The target was an OmpA-like domain-containing protein from Cytophagales, and the sequence used may represent a single domain of it. Its binding site combined glycine-rich loops with a helical surface bearing aromatic side chains.

Target sequence: MKRITLLALLSLICHLSFAQKYKAVRVSIYFGGGSYYIDAEQRQDIVKAIESIKDLSKYQISITSHTDNIGGKEYNEWLSKMRSEAVLKQLIENEIKKNKVLIKDFGQDNPLHDNDSHSGRIRNRRVDLLFSPLNM

Starting design, a 67-residue minibinder: QMPEFTPEFMESFMPRFQEMMEQAERAASGDVEDPDDLDFNLNDPDDRRQYRQKMEIYREMLKKLNQ

A model of the two together, with the target as the first chain:
């Protein structure tokens, strides 16, 4: 019966940990027209996403904010910034440092959905919070 | 947090403010073919909060214009 040395076991454990696949986690937060308020249910979705991640140090965290096209460019740039700051506040309250978070505020630019329909505007009033593994 | 009230911001704000006022009037009058088409309903506490916020922005804009 061969004995596995402590160093060989530690090396195997280290290799298994390094080879472990980290999964991307995405949370989409939706807002009413002109709103940057995050309701309690969506705040819980953010907390659950954070709690699902065993080692946040292995992730890049990004916030991407959008608006519909009601209102002009300057207002919607400000609004998307307020939306991303509301999500950032939730991350900070859950012990995530601001300098770990990349933020892109699109305002009304690069809409993900059709702004000519009510349903498309609903889907554009959003922030996407993405936890992306640093080494995939 | 209050935005900077540049002329560009004020011009860009007005269409959102006007849409809010139109939606609130339609909701109050019951003149809506599909209630789910409204982005705004003053019976919703979150919508009341954003209404008050937009009214505050509008009021501060008026103060700046009267300087």
């Amino acid at each position: 019966m061969k004995r596995i040395t402590l160093l060989a076991l530690l090396s195997l454990i280290c290799h298994l940990s390094f080879a472990q696949k980290y999964k991307a986690v995405r949370v989409s937060i939706y807002f009413g027209g002109g709103s940057y308020y995050i309701d309690a249910e969506q705040r819980q979705d953010i907390v659950k996403a954070i709690e699902s991640i065993k080692d946040l140090s292995k992730y890049q965290i990004s916030i991407t904010s959008h608006t519909d096209n009601i209102g002009g460019k300057e207002y919607n740039e400000w609004l998307s910034k307020m939306r991303s700051e509301a999500v950032l506040k939730q991350l900070i309250e859950n012990e995530i440092k601001k300098n770990k978070v990349l933020i892109k505020d699109f305002g009304q630019d690069n809409p993900l959905h059709d702004n000519d329909s009510h349903s498309g505007r609903i889907r554009n009033r959003r922030v996407d919070l993405l936890f992306s593994p640093l080494n995939m | 947090q209050m935005p900077e009230f540049t002329p560009e911001f004020m011009e860009s704000f007005m269409p959102r403010f006007q849409e809010m006022m139109e939606q609130a009037e339609r909701a109050a009058s019951g003149d809506v073919e599909d209630p789910d088409d409204l982005d705004f309903n003053l019976n919703d506490p979150d919508d009341r909060r954003q209404y008050r916020q937009k009214m505050e922005i509008y009021r501060e804009m008026l103060k700046k214009l009267n300087q």

The binder's first helix lay against the target's I70–G72 loop and the helical residues E74, Y75 and W78. Its second helix met the target's G33–Y37 loop, and the connecting loop reached target H118. All structures and outcomes described here were predicted by computer, and none was tested experimentally.

## Mutant 1: Q50E

The substitution Q50E, in the binder's second helix, was predicted to weaken binding greatly. Q50 had rested against target S35 and hydrogen-bonded to its backbone. Glutamate lacks glutamine's hydrogen-bond donor and adds a charge, which may have been costly in this particular design. The mutant could not be placed reliably on the target, so its contacts offered no test of that idea. The starting design was retained.

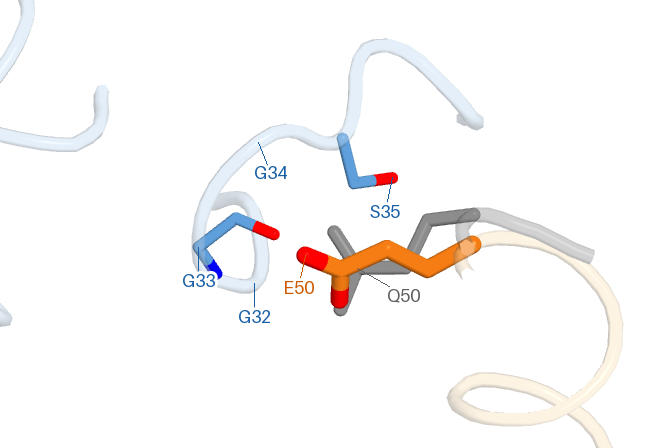
Q50E beside target G32, G33, G34 and S35, with the old side chain in gray, the new one in orange and target residues in blue. These views use one predicted model apiece and draw its polar contacts as dashes; only those that persist from model to model count as bonds in the text.

## Mutant 2: P15K, E19Y, D37E

Combining P15K and E19Y in the first helix with D37E in the connecting loop increased predicted affinity. K15 kept the proline's contact with target G71. Y19, like the glutamate before it, lay against target I70, where an aromatic ring plausibly made a better partner for the nonpolar side chain. E37 preserved a backbone hydrogen bond to target H118 and added packing against it.

Elsewhere, binder D39 gained a salt bridge to target R121, and binder Q50 a hydrogen bond to the backbone of target G34. No single substitution could be credited, and all three were carried forward.

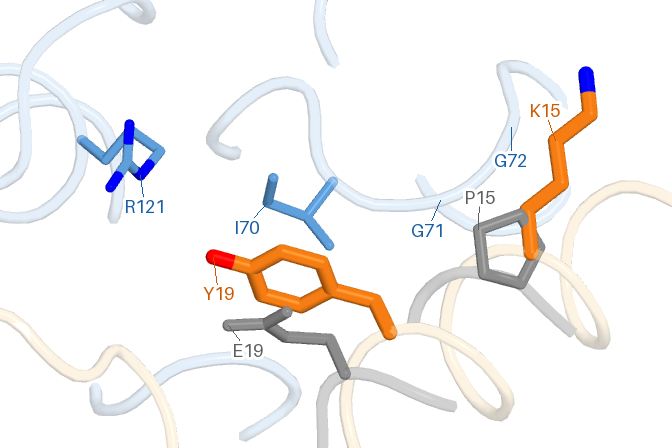
P15K and E19Y with target I70, G71, G72 and R121.

## Mutant 3: F13S

With F13S in the first helix, the mutant ranked far lower than the best design so far. The phenylalanine had packed against target Y75, which the small, polar serine scarcely reached. Binder K54 also lost a hydrogen bond to the backbone of target G34. Loss of aromatic packing was the likely main cost, and F13 stayed.

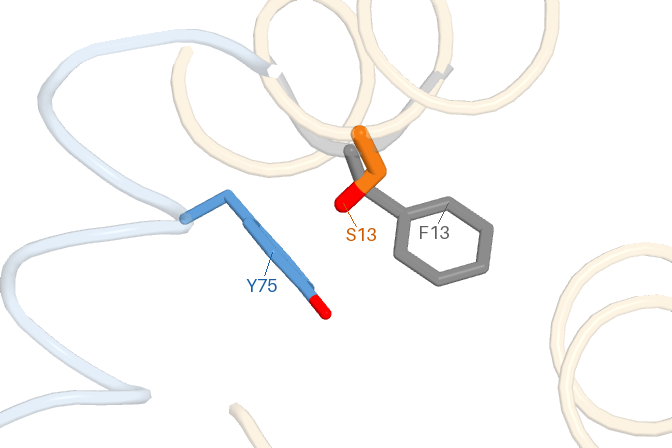
F13S beside target Y75.

## Mutant 4: F13T

Predicted affinity also decreased sharply with F13T. No dependable binding arrangement emerged, so the threonine's contacts were unknown. Its short, branched side chain presumably could not replace the broad surface that phenylalanine offered target Y75.

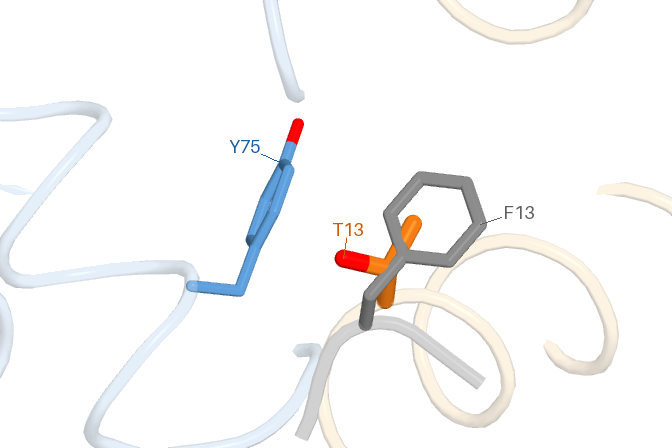
F13T with target Y75.

## Mutant 5: L38I

The connecting-loop mutant L38I outperformed the best design so far in silico and took its place. Both leucine and isoleucine only grazed target H118. The neighboring binder residue D39 exchanged its hydrogen bond to H118 for packing and lost its salt bridge to target R121. These contacts did not explain the gain, although branching closer to the backbone may have altered the loop's preferred shape.

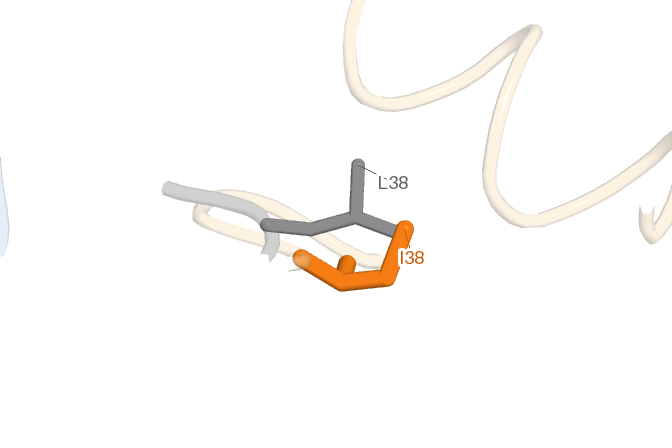
L38I, with no target residue near enough to be drawn.

## Mutant 6: R16E, E33D, E37D

Together, R16E in the first helix and E33D and E37D in the connecting loop were predicted to weaken binding substantially. R16 had contacted target G33, I70 and Y75 and hydrogen-bonded to the G33 backbone, whereas E16 retained only the Y75 contact. Shortening binder residue 37 largely withdrew it from target H118, and binder residue 33 had no persistent contact in either form.

Reduced coverage at position 16 was a plausible cause, but its effect could not be separated from the others. None of the substitutions was kept.

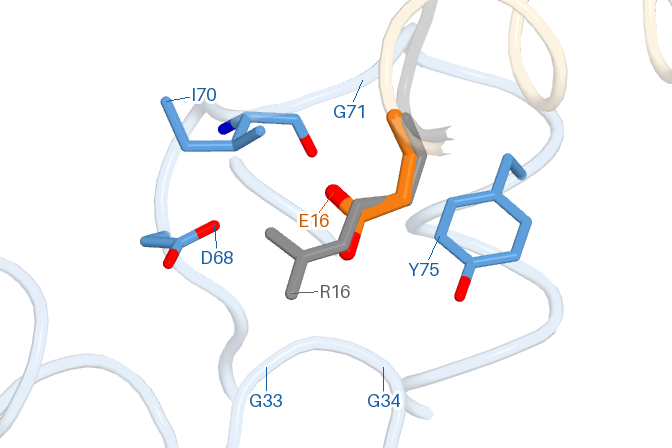
R16E among target G33, G34, D68, I70, G71 and Y75.

## Mutant 7: Q50E

When Q50E was made again, now in the best design so far, predicted affinity was essentially unchanged. Here Q50 had only rested against target S35. E50 instead contacted target G34 and hydrogen-bonded to its backbone, while binder R16 lost its hydrogen bond to target G33.

Gains and losses may have balanced, and Q50 was retained. The contrast with mutant 1 showed that a substitution's effect could depend on the surrounding sequence.

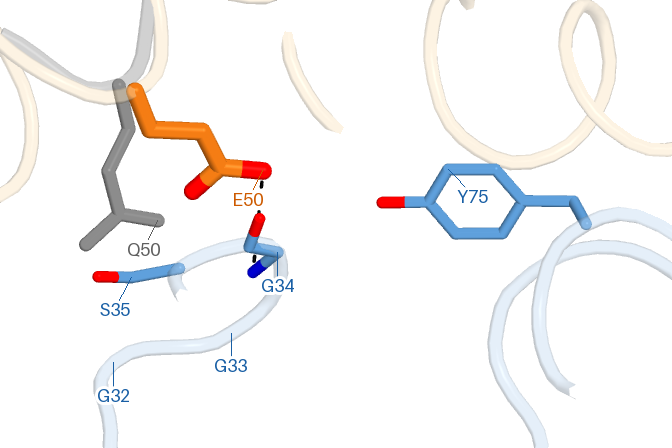
Q50E with target G32, G33, G34, S35 and Y75.

## Mutant 8: E37R

Reversing a charge in the connecting loop with E37R decreased predicted affinity. Arginine lay against target H118 just as glutamate had, and binder Q50 gained a hydrogen bond to the backbone of target G34, so the contacts gave no clear explanation. A positive charge may have been less suitable near a target region containing R121 and R125. E37 remained.

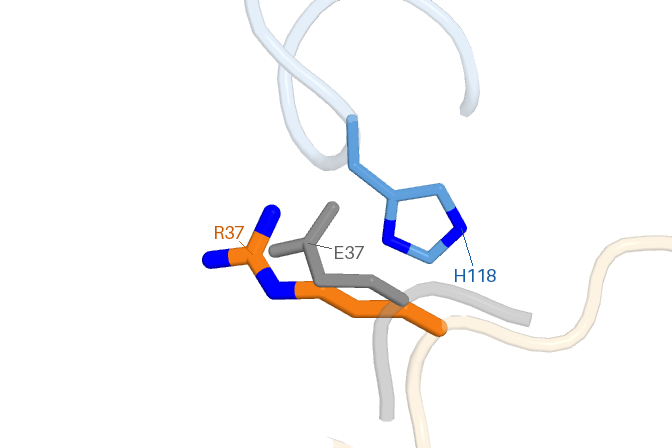
E37R beside target H118.

## Mutant 9: F13L

The F13L mutant underperformed by a wide margin in silico. Leucine still contacted target Y75, so a nonpolar contact alone was evidently insufficient. Considered alongside serine and threonine, it suggested that this position depended on the size or flat shape of the phenylalanine ring.

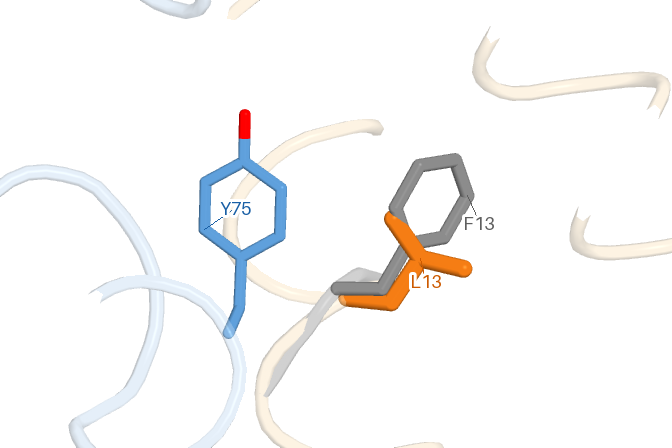
F13L next to target Y75.

## Mutant 10: F9M

One helical turn earlier, F9M caused a large decrease in predicted affinity. F9 had spanned target E74, Y75 and W78, but the methionine mutant could not be positioned with confidence. A flexible chain, though hydrophobic, was probably a poor replacement for a rigid ring on this surface.

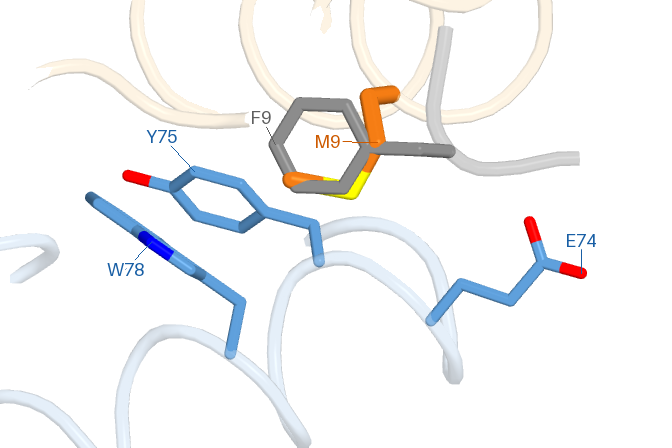
F9M with target E74, Y75 and W78.

## Mutant 11: F9Y

The conservative substitution F9Y ranked far lower than the best design so far. Tyrosine retained the contacts with target E74, Y75 and W78, leaving the loss unexplained by contacts alone. Its added hydroxyl may have been crowded or costly to remove from water. Aromatic character was not enough, and F9 was kept.

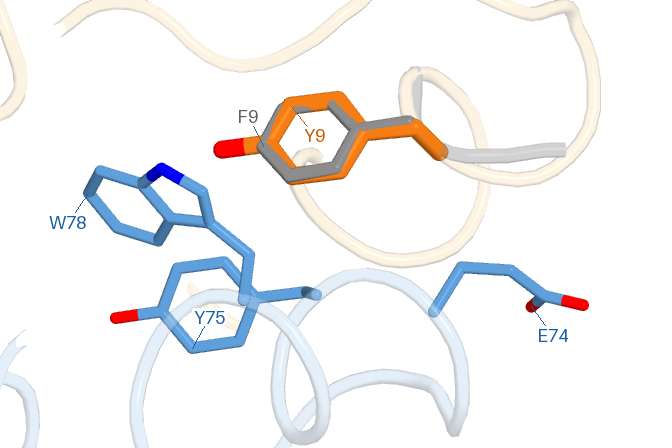
F9Y beside target E74, Y75 and W78.

## Mutant 12: F9S, F13Q, I38V

Predicted affinity decreased steeply when F9S and F13Q in the first helix were combined with I38V in the connecting loop. The modelled complex was too uncertain to assign new contacts. Replacing the rings that faced target E74, Y75 and W78 with polar groups was the likely cause, consistent with the earlier single mutants. The effect of I38V remained unknown, and the set was discarded.

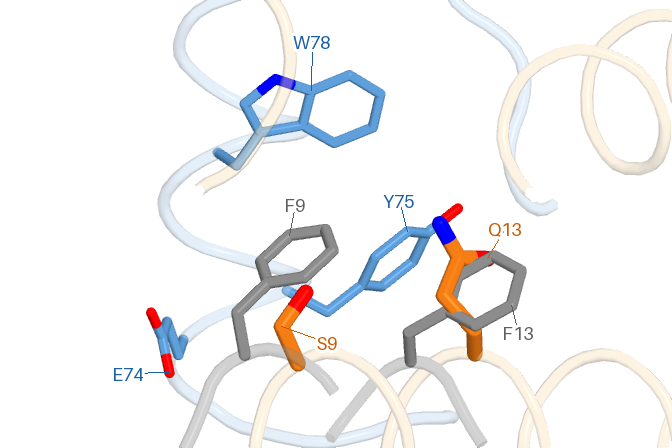
F9S and F13Q with target E74, Y75 and W78.

## Mutant 13: M2H, Y19R, D39E

A mutant carrying M2H near the N terminus, Y19R in the first helix and D39E in the connecting loop ranked much lower. Previously, M2 had brushed target W78, Y19 had covered target I70, and D39 had contacted target H118 while forming a salt bridge with target R125.

The mutant had no reliable placement. Losing the ring beside I70 or lengthening the acidic side chain could each have contributed, but neither was isolated.

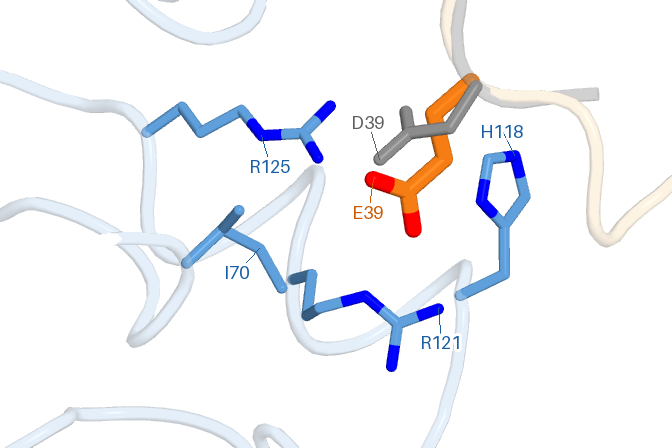
D39E, laid onto the earlier design's pose, with target I70, H118, R121 and R125.

## Mutant 14: P3Y

In the N-terminal loop, P3Y was predicted to weaken binding severely. Both residues lay against target W78, and binder R16 gained a salt bridge to target D68, so the contacts did not account for the result. Proline restricts backbone motion and may have held this segment in a useful shape. P3 was retained.

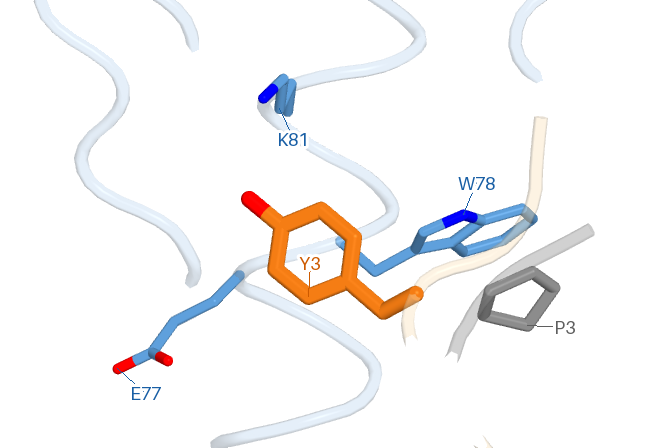
P3Y near target E77, W78 and K81.

## Mutant 15: Q1D, E8L, F13Y

The combination of N-terminal Q1D with E8L and F13Y in the first helix greatly underperformed in silico. Q1 had only skimmed target W78 and M82, whereas D1 made a backbone hydrogen bond to W78 but sat near the like charge of target E85. L8 and Y13 preserved the contacts with target E74 and Y75, respectively.

Charge repulsion, a nonpolar residue beside E74 or the new hydroxyl at position 13 might each have been unfavorable. Their effects could not be distinguished, and none was adopted.

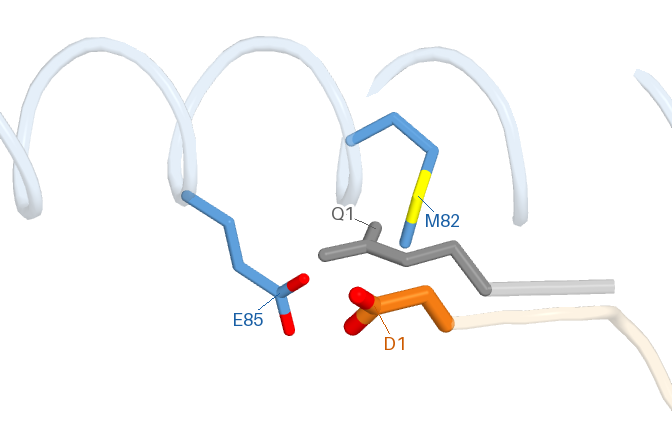
Q1D with target M82 and E85.

## Mutant 16: K54M

Predicted affinity increased with K54M in the second helix, and this mutant became the best design so far. K54 had contacted target G34 and Y75 and hydrogen-bonded to the G34 backbone. Methionine made only glancing contact with Y75. Meanwhile, binder R16 traded its hydrogen bond to target G33 for a salt bridge with target D68, and binder Q50 settled against G33.

One interpretation was that the lysine's hydrogen bond had not repaid the cost of partly burying its charge.

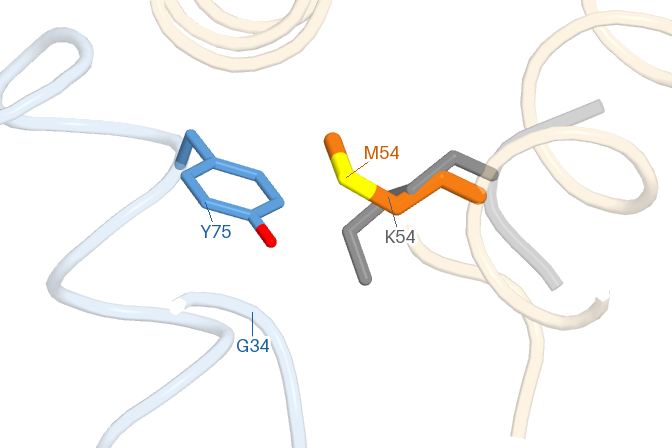
K54M beside target G34 and Y75.

## Mutant 17: R16F

The first-helix substitution R16F was predicted to strengthen binding and was carried forward. Arginine had contacted target G33, I70 and Y75 and paired with target D68, but it also lay near the positive charge of target R125. Phenylalanine gave up the salt bridge, removed that repulsion and extended the packing to target G34. Binder M20 now reached G33, and binder D39 regained its hydrogen bond to target H118 and salt bridge to target R121.

Glycines leave the backbone exposed, so a flat, uncharged ring probably fitted well between this loop and the neighboring I70 and Y75.

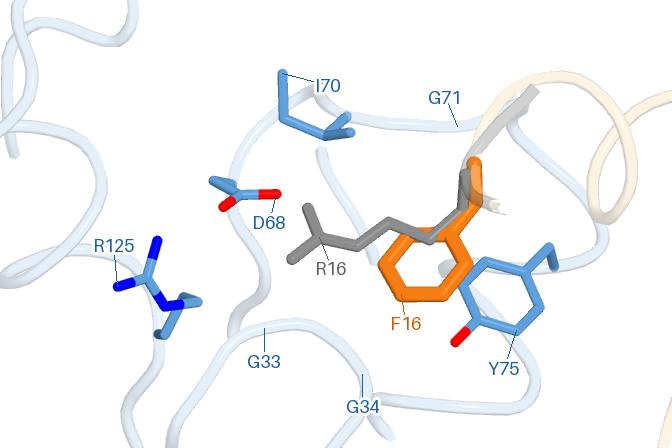
R16F among target G33, G34, D68, I70, G71, Y75 and R125.

## Mutant 18: Q1E, F16Y, I38P

With Q1E at the N terminus, F16Y in the first helix and I38P in the connecting loop, the mutant ranked lower. E1 lost the glutamine's hydrogen bond to target Y36 and only brushed target W78 and M82. Y16 hydrogen-bonded to the backbone of target G33 but no longer packed against G33 or I70. P38, like isoleucine, hardly met target H118, and binder E37 lost its packing there. Any of these changes could have contributed, and the set was not kept.

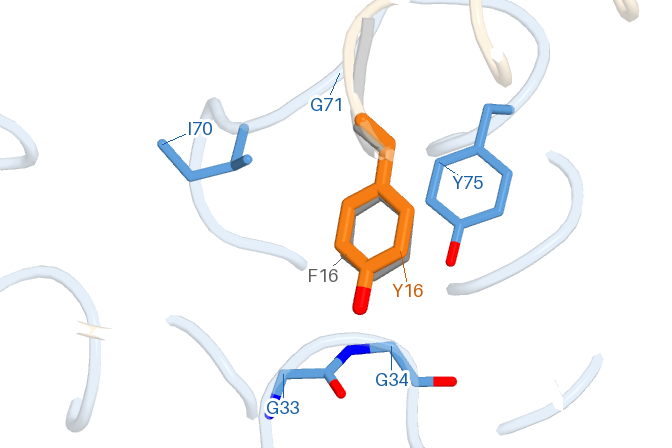
F16Y with target G33, G34, I70, G71 and Y75.

## The resulting design

Mutant 17 was the best overall. It carried P15K, R16F, E19Y, D37E, L38I and K54M, ranked far higher than the starting design and had a confidently predicted interface.

Final sequence: QMPEFTPEFMESFMKFFQYMMEQAERAASGDVEDPDEIDFNLNDPDDRRQYRQMMEIYREMLKKLNQ

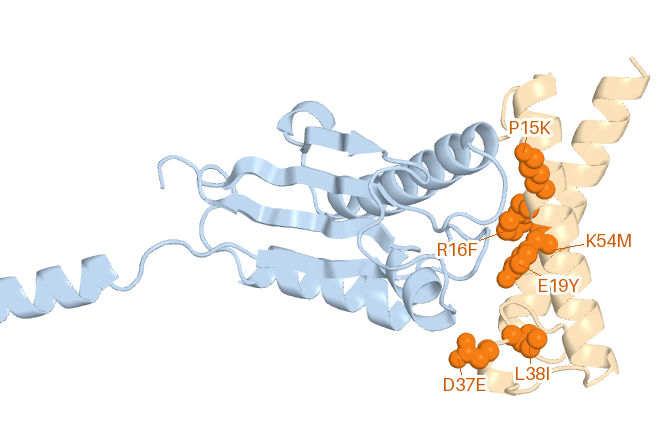
The whole final complex, with the target in pale blue, the binder in pale orange and side chains that differ from the start as orange spheres.

For this target, the predictions favored an aromatic face on the binder's first helix: F9 against target E74, Y75 and W78, F13 against Y75, and F16 across G33, G34, I70 and Y75. Binder S12 added hydrogen bonds to the target backbone, and Y19 extended the face over I70, although neither was tested alone.

Around this core, they favored proline at binder position 3, isoleucine over leucine at 38, and methionine over lysine at 54. The binder's acidic D36, E37 and D39 appeared to suit target H118 and the nearby arginines, while Q50 supplied a neutral amide to the backbone of target G34 and S35.

The changes to avoid were replacement of binder F9 or F13, even with similar hydrophobic residues, tyrosine at position 3 and arginine at 37. Beside the target's G33–S35 loop, the predictions favored uncharged side chains at binder positions 16 and 54, even at the price of a salt bridge or hydrogen bond.